Designing an antibody Fv against a Bdellovibrio helicase

The binder covers a mostly helical surface on the target, a helicase from Bdellovibrio or possibly one domain of it. Aromatic side chains lie among acidic and basic ones there, in segments that are far apart in sequence but brought together by the fold. The binder is an antibody Fv, made of the variable domains VH and VL. All structures and binding effects described here are computed, and only experiments could confirm them.

Target sequence: MKRSNELLPFTSDGCSMSPNGTPKEPEAFLQCCVRHDYHYWQGGTVEQKAGADEELRSCISNASDKKTGDLYWVGVRVGGGPEFKTPFRWGYGWRQHRGYDALSADEEEQVFTKTKDIDWDGIYRSLKK

Starting design: VH: EVQLQESGPSLVKPSQTLSLTCSVTGDSVSTVSWSWIRKFPGNKLEYMGYISPEGSTYYHPSLKSRISITRDTSKNQYYLQLNSVTTEDTATYYCARGRLDYWGQGTSVTVSS VL: DIVLTQSPATLSVTPGDSVSLSCRASQSVYFNLHWYQQKSHESPRLLIKYISLLQSGIPSRFSGSGSGTDFTLSINSVETEDFGMYFCQQSASSNSTFGGGTKLEIK

In silico complex, binder last:
């Protein structure tokens, strides 16, 4: 079986274009944003994006307040679509843009394989500085 | 539909090699990853390792001196070898797709003299 | 190795009850925590991946929550087909591990 697309290694810049926390807790949102980046990296259906964005809203609301959670949510609803050329768009891990297509079996295998290579401690350590 | 079926001996003597086969239908042993997991008496699960589409293997550190996972793409099968078994290796052995979303039925193996 | 401790070891409930099963990790697994169900005489079945994402075909009465080291599987209004073993699994390290399991049984 030949592969039609290629997943690049997982990377995360934390909360893209937004703070990773508050002045008192500068890393309070970091785990929320890395989790969100992981879902964005692999992409998928529009429903999966909506779910990932709601997870972010909830996670940040619990770490701070509803207004902050809603603000981050609006940001990703407006700027996170797969049509953008940004490194934080929905499906940003794939070499070819895939829109809102569900992941094929081959694409799911690539996610599995590349996920095994992730150094989670290293990612969080690098972002905490 | 992906289906997996384990086969092999149900009884193995201590110090021998346990050899199991997983026959796969509905997917390819050369395009996705495939795993072995075992369940001990007392309901303890142990992830043993996998073979990748490229043929690379990962083995649990506690087993890596004794375990081998291989495949035969022409038969669409992959294999577990566990050397130098003891009674502690008595378990139900499962094959599963690497994401652990499809599992075989399991095969019970007893290590006893 | 990352040790996953599940509690309680056994839950006895009546159908219609809502339950929560706990999984605690010896160190952070971030969000790399998954849940499996194993009914008597069956193979394990993936229920939930990455804390809270339901696998296709799993009823919505199942849900997951938590983060870092403390995770919960919740079953809202247990049905008779839900009785069996539940295991958590972490994939944060290359040395993936399972919890010891919680048995959900009829009271």
């Amino acid at each position: 079986m030949k592969r039609s697309n290629e997943l690049l290694p997982f990377t995360s810049d934390g909360c893209s274009m937004s703070p990773n926390g508050t002045p008192k807790e500068p890393e309070a949102f970091l785990q929320c944003c890395v989790r969100h980046d992981y879902h964005y990296w692999q992409g998928g259906t529009v429903e999966q994006k909506a779910g990932a964005d709601e997870e972010l809203r909830s996670c940040i609301s619990n770490a701070s307040d509803k207004k902050t959670g809603d603000l981050y949510w609006v940001g990703v609803r407006v700027g996170g679509g797969p049509e953008f050329k940004t490194p934080f768009r929905w499906g940003y891990g794939w070499r070819q843009h895939r829109g809102y297509d569900a992941l094929s079996a081959d694409e799911e295998e690539q996610v599995f394989t590349k996920t095994k290579d992730i150094d989670w401690d290293g990612i969080y350590r690098s972002l905490k500085k | 539909e992906v289906q997996l079926q384990e086969s092999g001996p149900s009884l193995v003597k201590p110090s021998q090699t346990l050899s199991l086969t997983c026959s796969v239908t509905g997917d390819s042993v050369s395009t996705v990853s495939w795993s072995w997991i075992r369940k001990f008496p007392g309901n303890k699960l142990e992830y043993m390792g996998y073979i990748s589409p490229e043929g690379s293997t990962y083995y649990h550190p506690s087993l890596k001196s004794r375990i081998s996972i291989t495949r035969d793409t022409s038969k669409n099968q992959y294999y577990l070898q566990l050397n130098s078994v003891t009674t502690e290796d008595t378990a139900t052995y499962y094959c599963a797709r690497g994401r652990l979303d499809y599992w075989g039925q399991g095969t019970s193996v007893t290590v006893s003299s | 190795d990352i040790v996953l401790t599940q509690s309680p070891a056994t839950l006895s409930v009546t159908p219609g009850d809502s339950v929560s099963l706990s999984c605690r990790a010896s160190q952070s697994v971030y969000f790399n925590l998954h849940w499996y169900q194993q009914k008597s005489h069956e193979s394990p079945r993936l229920l939930i991946k990455y804390i809270s994402l339901l696998q296709s075909g799993i009823p919505s009465r199942f849900s997951g929550s938590g983060s870092g080291t403390d995770f919960t599987l919740s079953i809202n209004s247990v049905e008779t087909e839900d009785f069996g073993m539940y295991f958590c699994q972490q994939s944060a390290s290359s040395n993936s591990t399972f919890g010891g399991g919680t048995k959900l049984e009829i009271k």

Residues are numbered sequentially along each chain, not by an antibody convention. Binder residues carry a VH or VL label, and unlabelled residues belong to the target. In the starting model, VH lies against the helix bearing Glu108, Glu109 and Phe112, while VL covers Arg35, Tyr38, Glu55, Trp120 and their neighbours. Each variant is built on the current lead and compared with it, beginning with the starting design.

Variant 1. With VH V32P and VH G98M, computed binding goes down. VH Pro32 rests against Glu109 as the valine does, and in CDR-H3 the methionine reaches Glu108 and Phe112, where glycine only grazes Phe112. However, neighbouring VH Arg99 loses its salt bridge to Glu108 and its contact with Phe112. The long methionine may crowd it out, though the proline could also contribute.

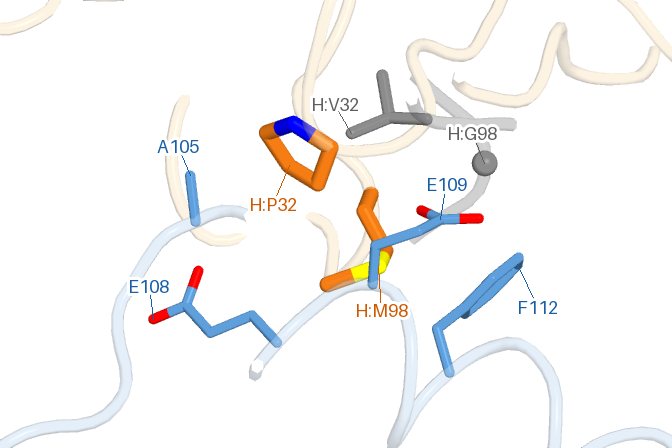
VH V32P and G98M near Glu108, Glu109 and Phe112, with old side chains in gray, new ones in orange and target residues in blue. Here and below, any dashes link polar atoms that lie close in one sampled model; a bond that most other predictions lack is treated as absent in the text.

Variant 2. VL Y30N ranks far worse than the current lead. The tyrosine, in CDR-L1, lies against Trp120, Asp121 and Tyr124 and hydrogen-bonds to Asp121. Asparagine can form hydrogen bonds too, but it lacks the reach and the broad ring. The variant yields no reliable binding pose, so its own contacts cannot be read.

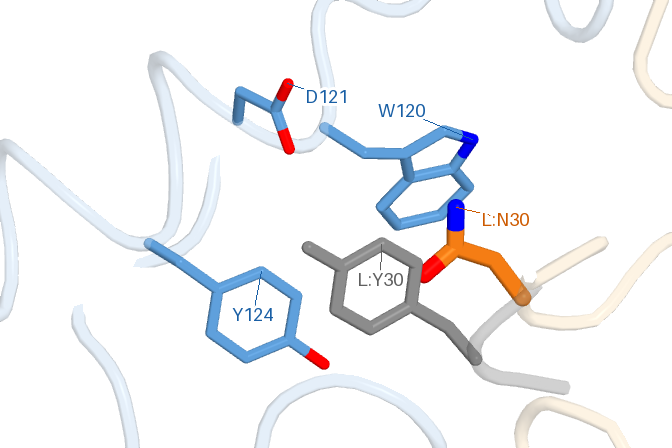
VL Y30N beside Trp120, Asp121 and Tyr124.

Variant 3. The edit VH R99G is expected to hurt binding. Arginine pairs with Glu108 and lies along Phe112, whereas glycine just brushes the ring. VH Arg97 picks up a salt bridge to Glu108, yet that does not make up the loss, which suggests that side-chain bulk at VH 99 matters beyond its charge.

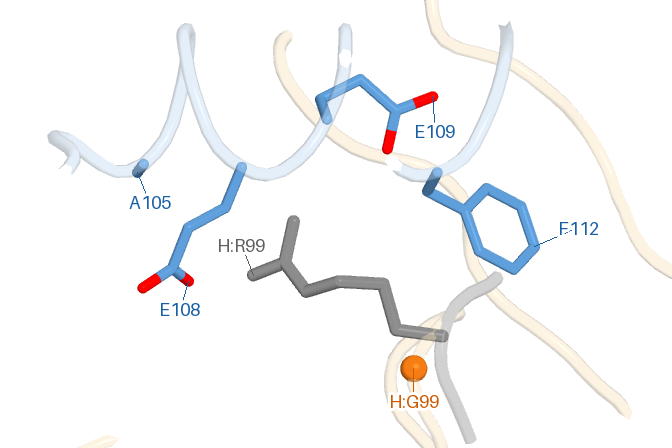
VH R99G with Ala105, Glu108, Glu109 and Phe112.

Variant 4. Together, VL F31L and VL Y50D send computed binding sharply down. Leucine keeps the phenylalanine's contacts with Arg35, Tyr38 and Trp120 but misses Val34. In CDR-L2, aspartate still touches Tyr38 but lacks the tyrosine's hydrogen bond to it, and VL Asn32 comes away from Trp120. Smaller side chains probably cover this aromatic patch less well, although the cost cannot be divided between the edits.

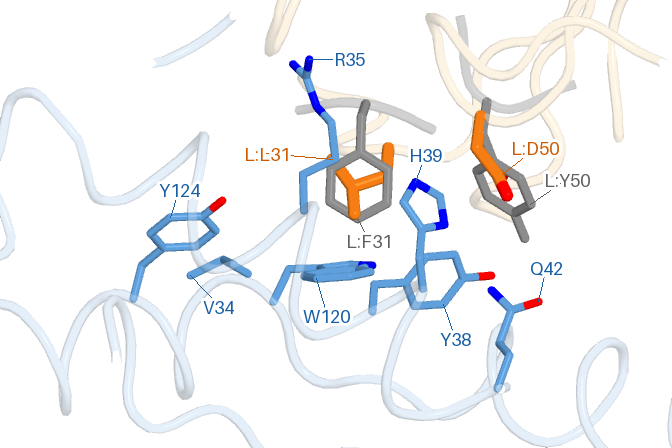
VL F31L and Y50D near Val34, Arg35, Tyr38 and Trp120.

Variant 5. The pair VH Y50D and VH R99W scores above the current lead. In CDR-H2, aspartate forms a salt bridge with Lys116, which the tyrosine hardly reaches. Tryptophan gives up the arginine's salt bridge to Glu108 and lays its large ring against Val111 and Phe112. Either the new charge pair or the nonpolar packing could explain the gain. Both edits are carried forward.

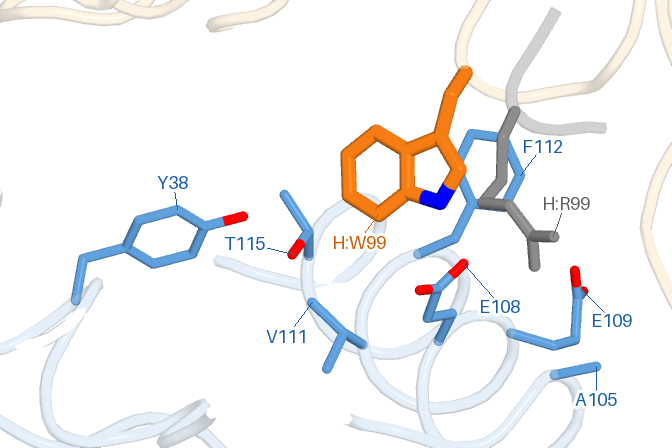
VH R99W among Glu108, Glu109, Val111 and Phe112.

Variant 6. Combining VL N32Y with VL Y50A is expected to hurt binding badly. In the current lead, VL Asn32 touches Trp120, while VL Tyr50 sits against Tyr38, hydrogen-bonds to it and makes a backbone hydrogen bond with Arg35. The variant has no trustworthy pose. A ring may be too bulky at VL 32, or alanine may leave Tyr38 uncovered, but both ideas are conjecture.

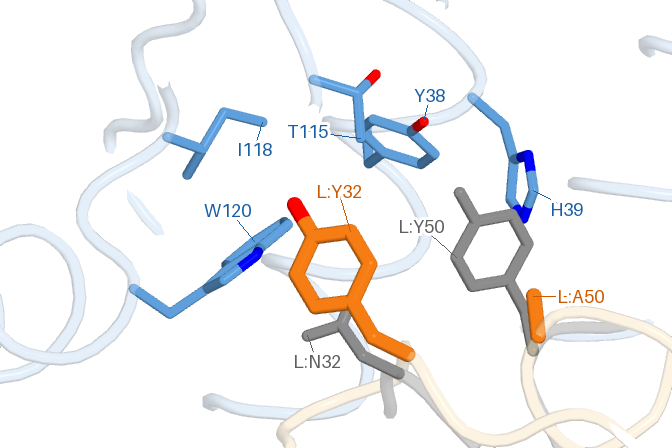
VL N32Y and Y50A, overlaid on the earlier design's pose, near Tyr38, His39 and Trp120.

Variant 7. Computed binding falls steeply with VL Y30R. In principle, arginine could pair with Asp121, but the model finds no dependable pose. A flexible, charged chain seems a poor substitute for a ring that meets Trp120 and Tyr124 while also hydrogen-bonding to Asp121.

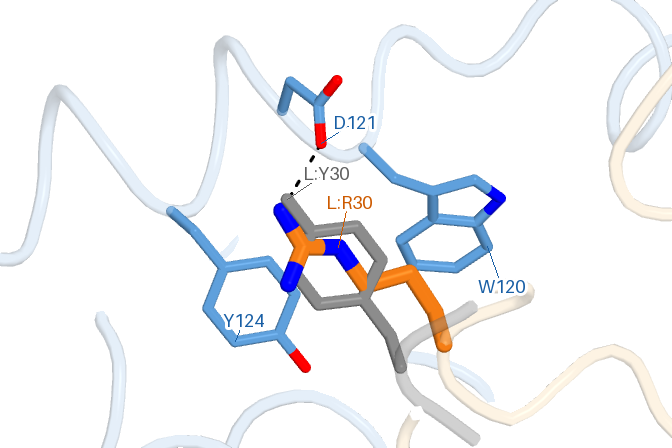
VL Y30R with Trp120, Asp121 and Tyr124.

Variant 8. VH G98N is expected to help binding. Where glycine offers only a glancing contact, asparagine settles against Phe112 and hydrogen-bonds to Glu109. A compact side chain appears to fill useful space here, perhaps without the crowding suspected for methionine in variant 1. This variant becomes the current lead.

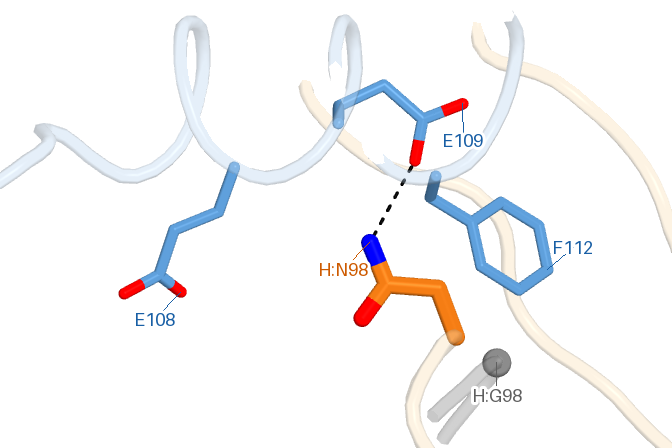
VH G98N next to Glu108, Glu109 and Phe112.

Variant 9. With VH D50G and VH R97T, the design ranks worse. Glycine removes the salt bridge to Lys116, and threonine loses the arginine's marginal contact with Glu108. VH Trp99 also loses a hydrogen bond to the Glu108 backbone, and VH Val32 leaves Ala105. Leaving Lys116 without a partner is a plausible cost, but VH Arg97 may also help shape CDR-H3.

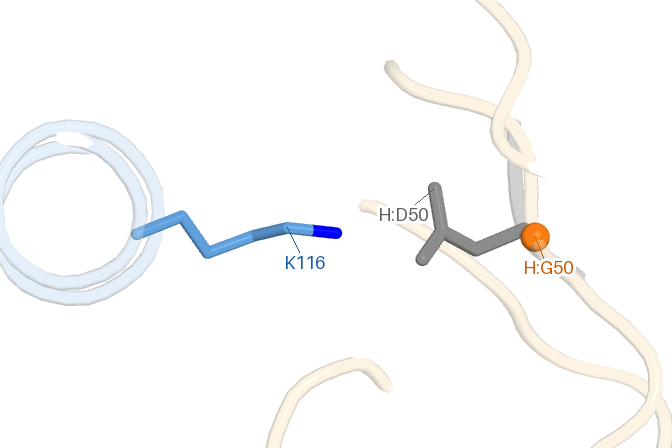
VH D50G opposite Lys116.

Variant 10. The VH edits D50Y, P53T, E54D and N98A leave computed binding about the same. The restored tyrosine trades the salt bridge for packing against Phe112 and Lys116, and threonine touches Glu109 as proline does. The shorter VH Asp54 loses the glutamate's salt bridge to Arg3, while alanine keeps the Phe112 contact without the hydrogen bond to Glu109. VH Trp99 moves from Val111 toward Glu108 and Glu109. Gains and losses seem to cancel, and the current lead stays.

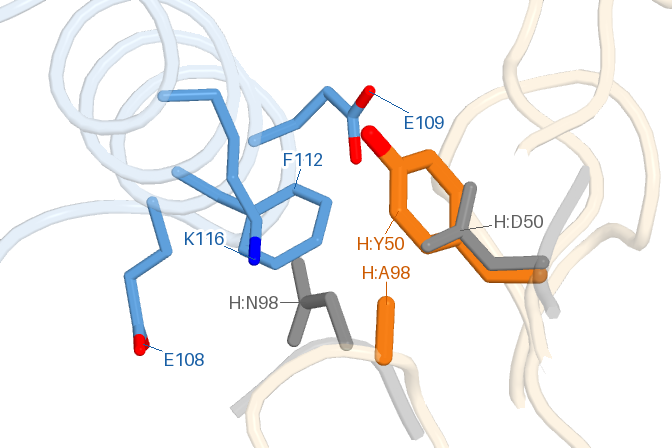
VH N98A and D50Y with Glu108, Glu109, Phe112 and Lys116.

Variant 11. Computed binding goes up with the VH edits D50Y, S52T, P53A and N98A. VH Tyr50, Ala98 and Trp99 pack much as in variant 10, but VH Glu54 keeps its salt bridge to Arg3. Threonine adds light contacts with Glu109 and Thr113 that serine lacks. VH Ala53 makes a backbone hydrogen bond to Glu109, plausibly because alanine has the backbone NH that proline is missing. The advantage over variant 10 therefore points to VH 52 to 54, without singling out one position. All four edits pass into the current lead.

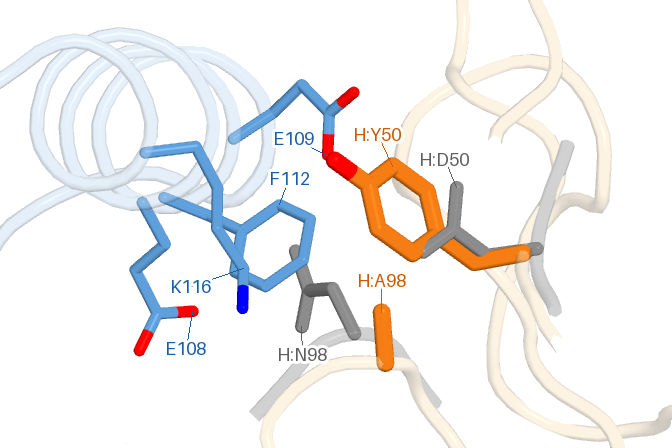
VH N98A and D50Y beside Glu108, Glu109, Phe112 and Lys116.

Variant 12. VL Y30R paired with VL S52E scores far below the current lead. This time arginine does form a salt bridge with Asp121 and touches Tyr124, but it misses Trp120, as does VL Asn32. Glutamate replaces the serine's hydrogen bonds to Arg35 and Glu55 with a salt bridge to Arg35, while bringing negative charge close to Glu55. A neutral hydroxyl may better suit a spot between opposite charges, though Y30R alone already fares very poorly in variant 7.

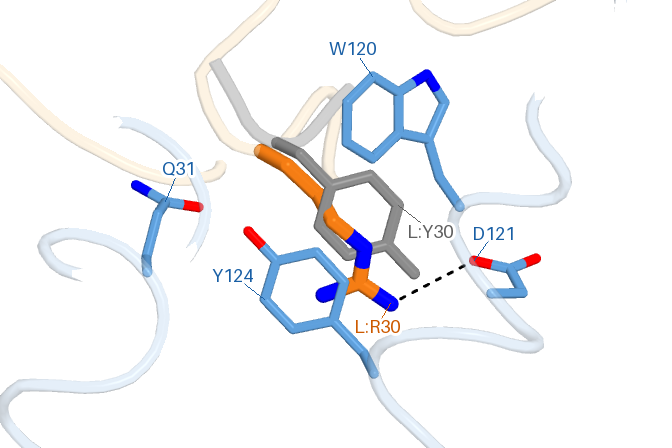
VL Y30R near Gln31, Trp120, Asp121 and Tyr124.

Variant 13. VL Y30I brings a large drop in computed binding. Isoleucine still touches Trp120 and Tyr124 but has nothing to offer Asp121. VL Asn32 loses Trp120, and VL Tyr50 loses its backbone hydrogen bond with Arg35. Nonpolar contact alone seems insufficient, so the tyrosine's flat shape, its hydroxyl or both probably matter.

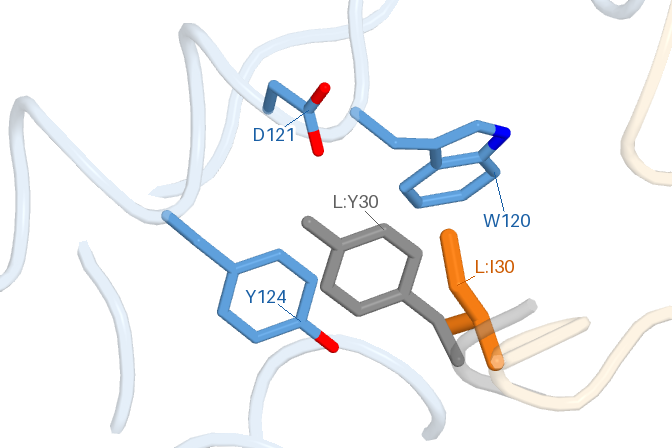
VL Y30I against Trp120, Asp121 and Tyr124.

Variant 14. A design carrying VL Y30K and VL F31Q ranks far worse. Lysine pairs with Asp121 and touches Trp120 but loses Tyr124, while glutamine loses Val34. The binder shifts on the target, so that VL Lys49 gains a salt bridge to Glu108 and VH Ala53 loses its hydrogen bond to Glu109. The CDR-L1 rings may thus help position VH as well.

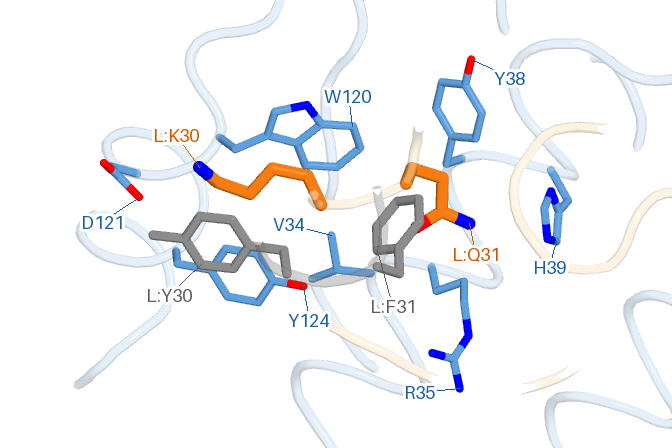
VL F31Q and Y30K around Val34, Arg35, Tyr38, Trp120, Asp121 and Tyr124.

Variant 15. VL Y30D and VL A92S are expected to hurt binding considerably. Aspartate hydrogen-bonds to Gln31 but keeps none of the tyrosine's contacts, and its charge is probably unwelcome near Asp121. In CDR-L3, serine loses the alanine's faint contact with Trp120. Earlier variants make VL 30 the likelier cause, although this pair does not isolate it.

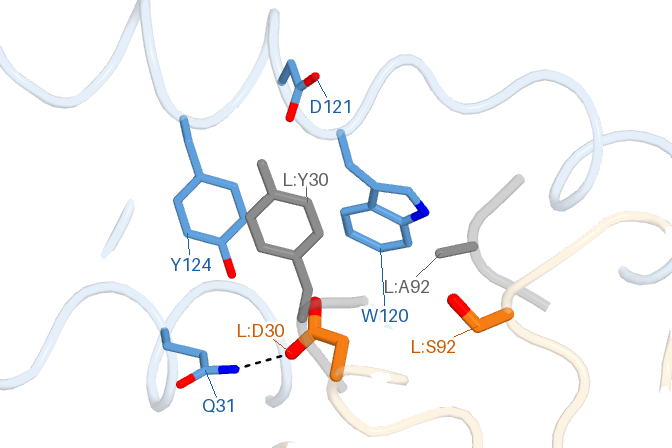
VL Y30D and A92S with Gln31, Trp120, Asp121 and Tyr124.

Variant 16. With VH D27F, VH Y50M, VL F31Y and VL L53H, the design scores far below the current lead. VH Phe27 gains fuller contact with Ala105, VH Met50 keeps Phe112 but loses Lys116, and VL His53 meets His39 instead of Glu55. VL Tyr31 adds hydrogen bonds to Tyr124 and the Gln31 backbone but leaves Val34. The pose moves, taking VH Thr31 and Val32 off Ala105 and VH Ser33 off Phe112. The new bonds apparently do not repay that disruption, and no single edit can be blamed.

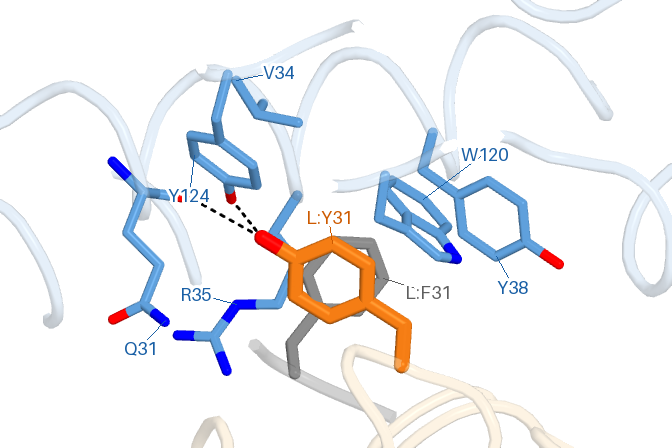
VL F31Y among Gln31, Val34, Arg35, Tyr38, Trp120 and Tyr124.

The best design overall is variant 11, which ranks far better than the start and has a confidently predicted interface. Its net edits are VH S52T, P53A, G98A and R99W, with VH 50 back to tyrosine and VL unchanged.

Final design: VH: EVQLQESGPSLVKPSQTLSLTCSVTGDSVSTVSWSWIRKFPGNKLEYMGYITAEGSTYYHPSLKSRISITRDTSKNQYYLQLNSVTTEDTATYYCARAWLDYWGQGTSVTVSS VL: DIVLTQSPATLSVTPGDSVSLSCRASQSVYFNLHWYQQKSHESPRLLIKYISLLQSGIPSRFSGSGSGTDFTLSINSVETEDFGMYFCQQSASSNSTFGGGTKLEIK

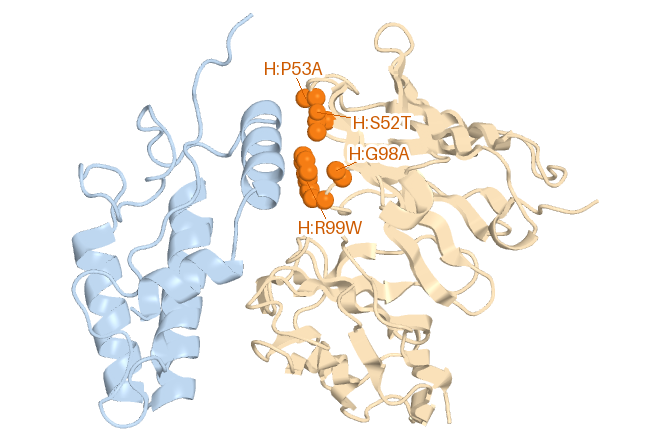
The final complex, with the target in pale blue, the binder in pale orange and side chains that differ from the start as orange spheres.

On the VL side, the predictions favor keeping the aromatic residues. The clearest preference is tyrosine at VL 30, covering Trp120 and Tyr124 while hydrogen-bonding to Asp121. Every replacement tried fares far worse, even those that form a salt bridge. With less certainty, because they change only in combinations, the predictions also favor VL Phe31 reaching Val34, VL Tyr50 against Tyr38, compact VL Asn32 beside Trp120 and neutral VL Ser52 between Arg35 and Glu55.

On the VH side, the models favor packing around Phe112 and hydrogen bonds to Glu109. That means a bulky residue such as tryptophan at VH 99, a small side chain such as asparagine or alanine at VH 98, and VH Ser33 and Ala53 bonding to Glu109. Aspartate or tyrosine at VH 50 can engage Lys116, and glutamate at VH 54 is long enough to reach Arg3. The predictions argue against glycine at VH 99, against trading the VL rings for smaller or charged side chains, and against gaining new polar contacts at the cost of the existing packing.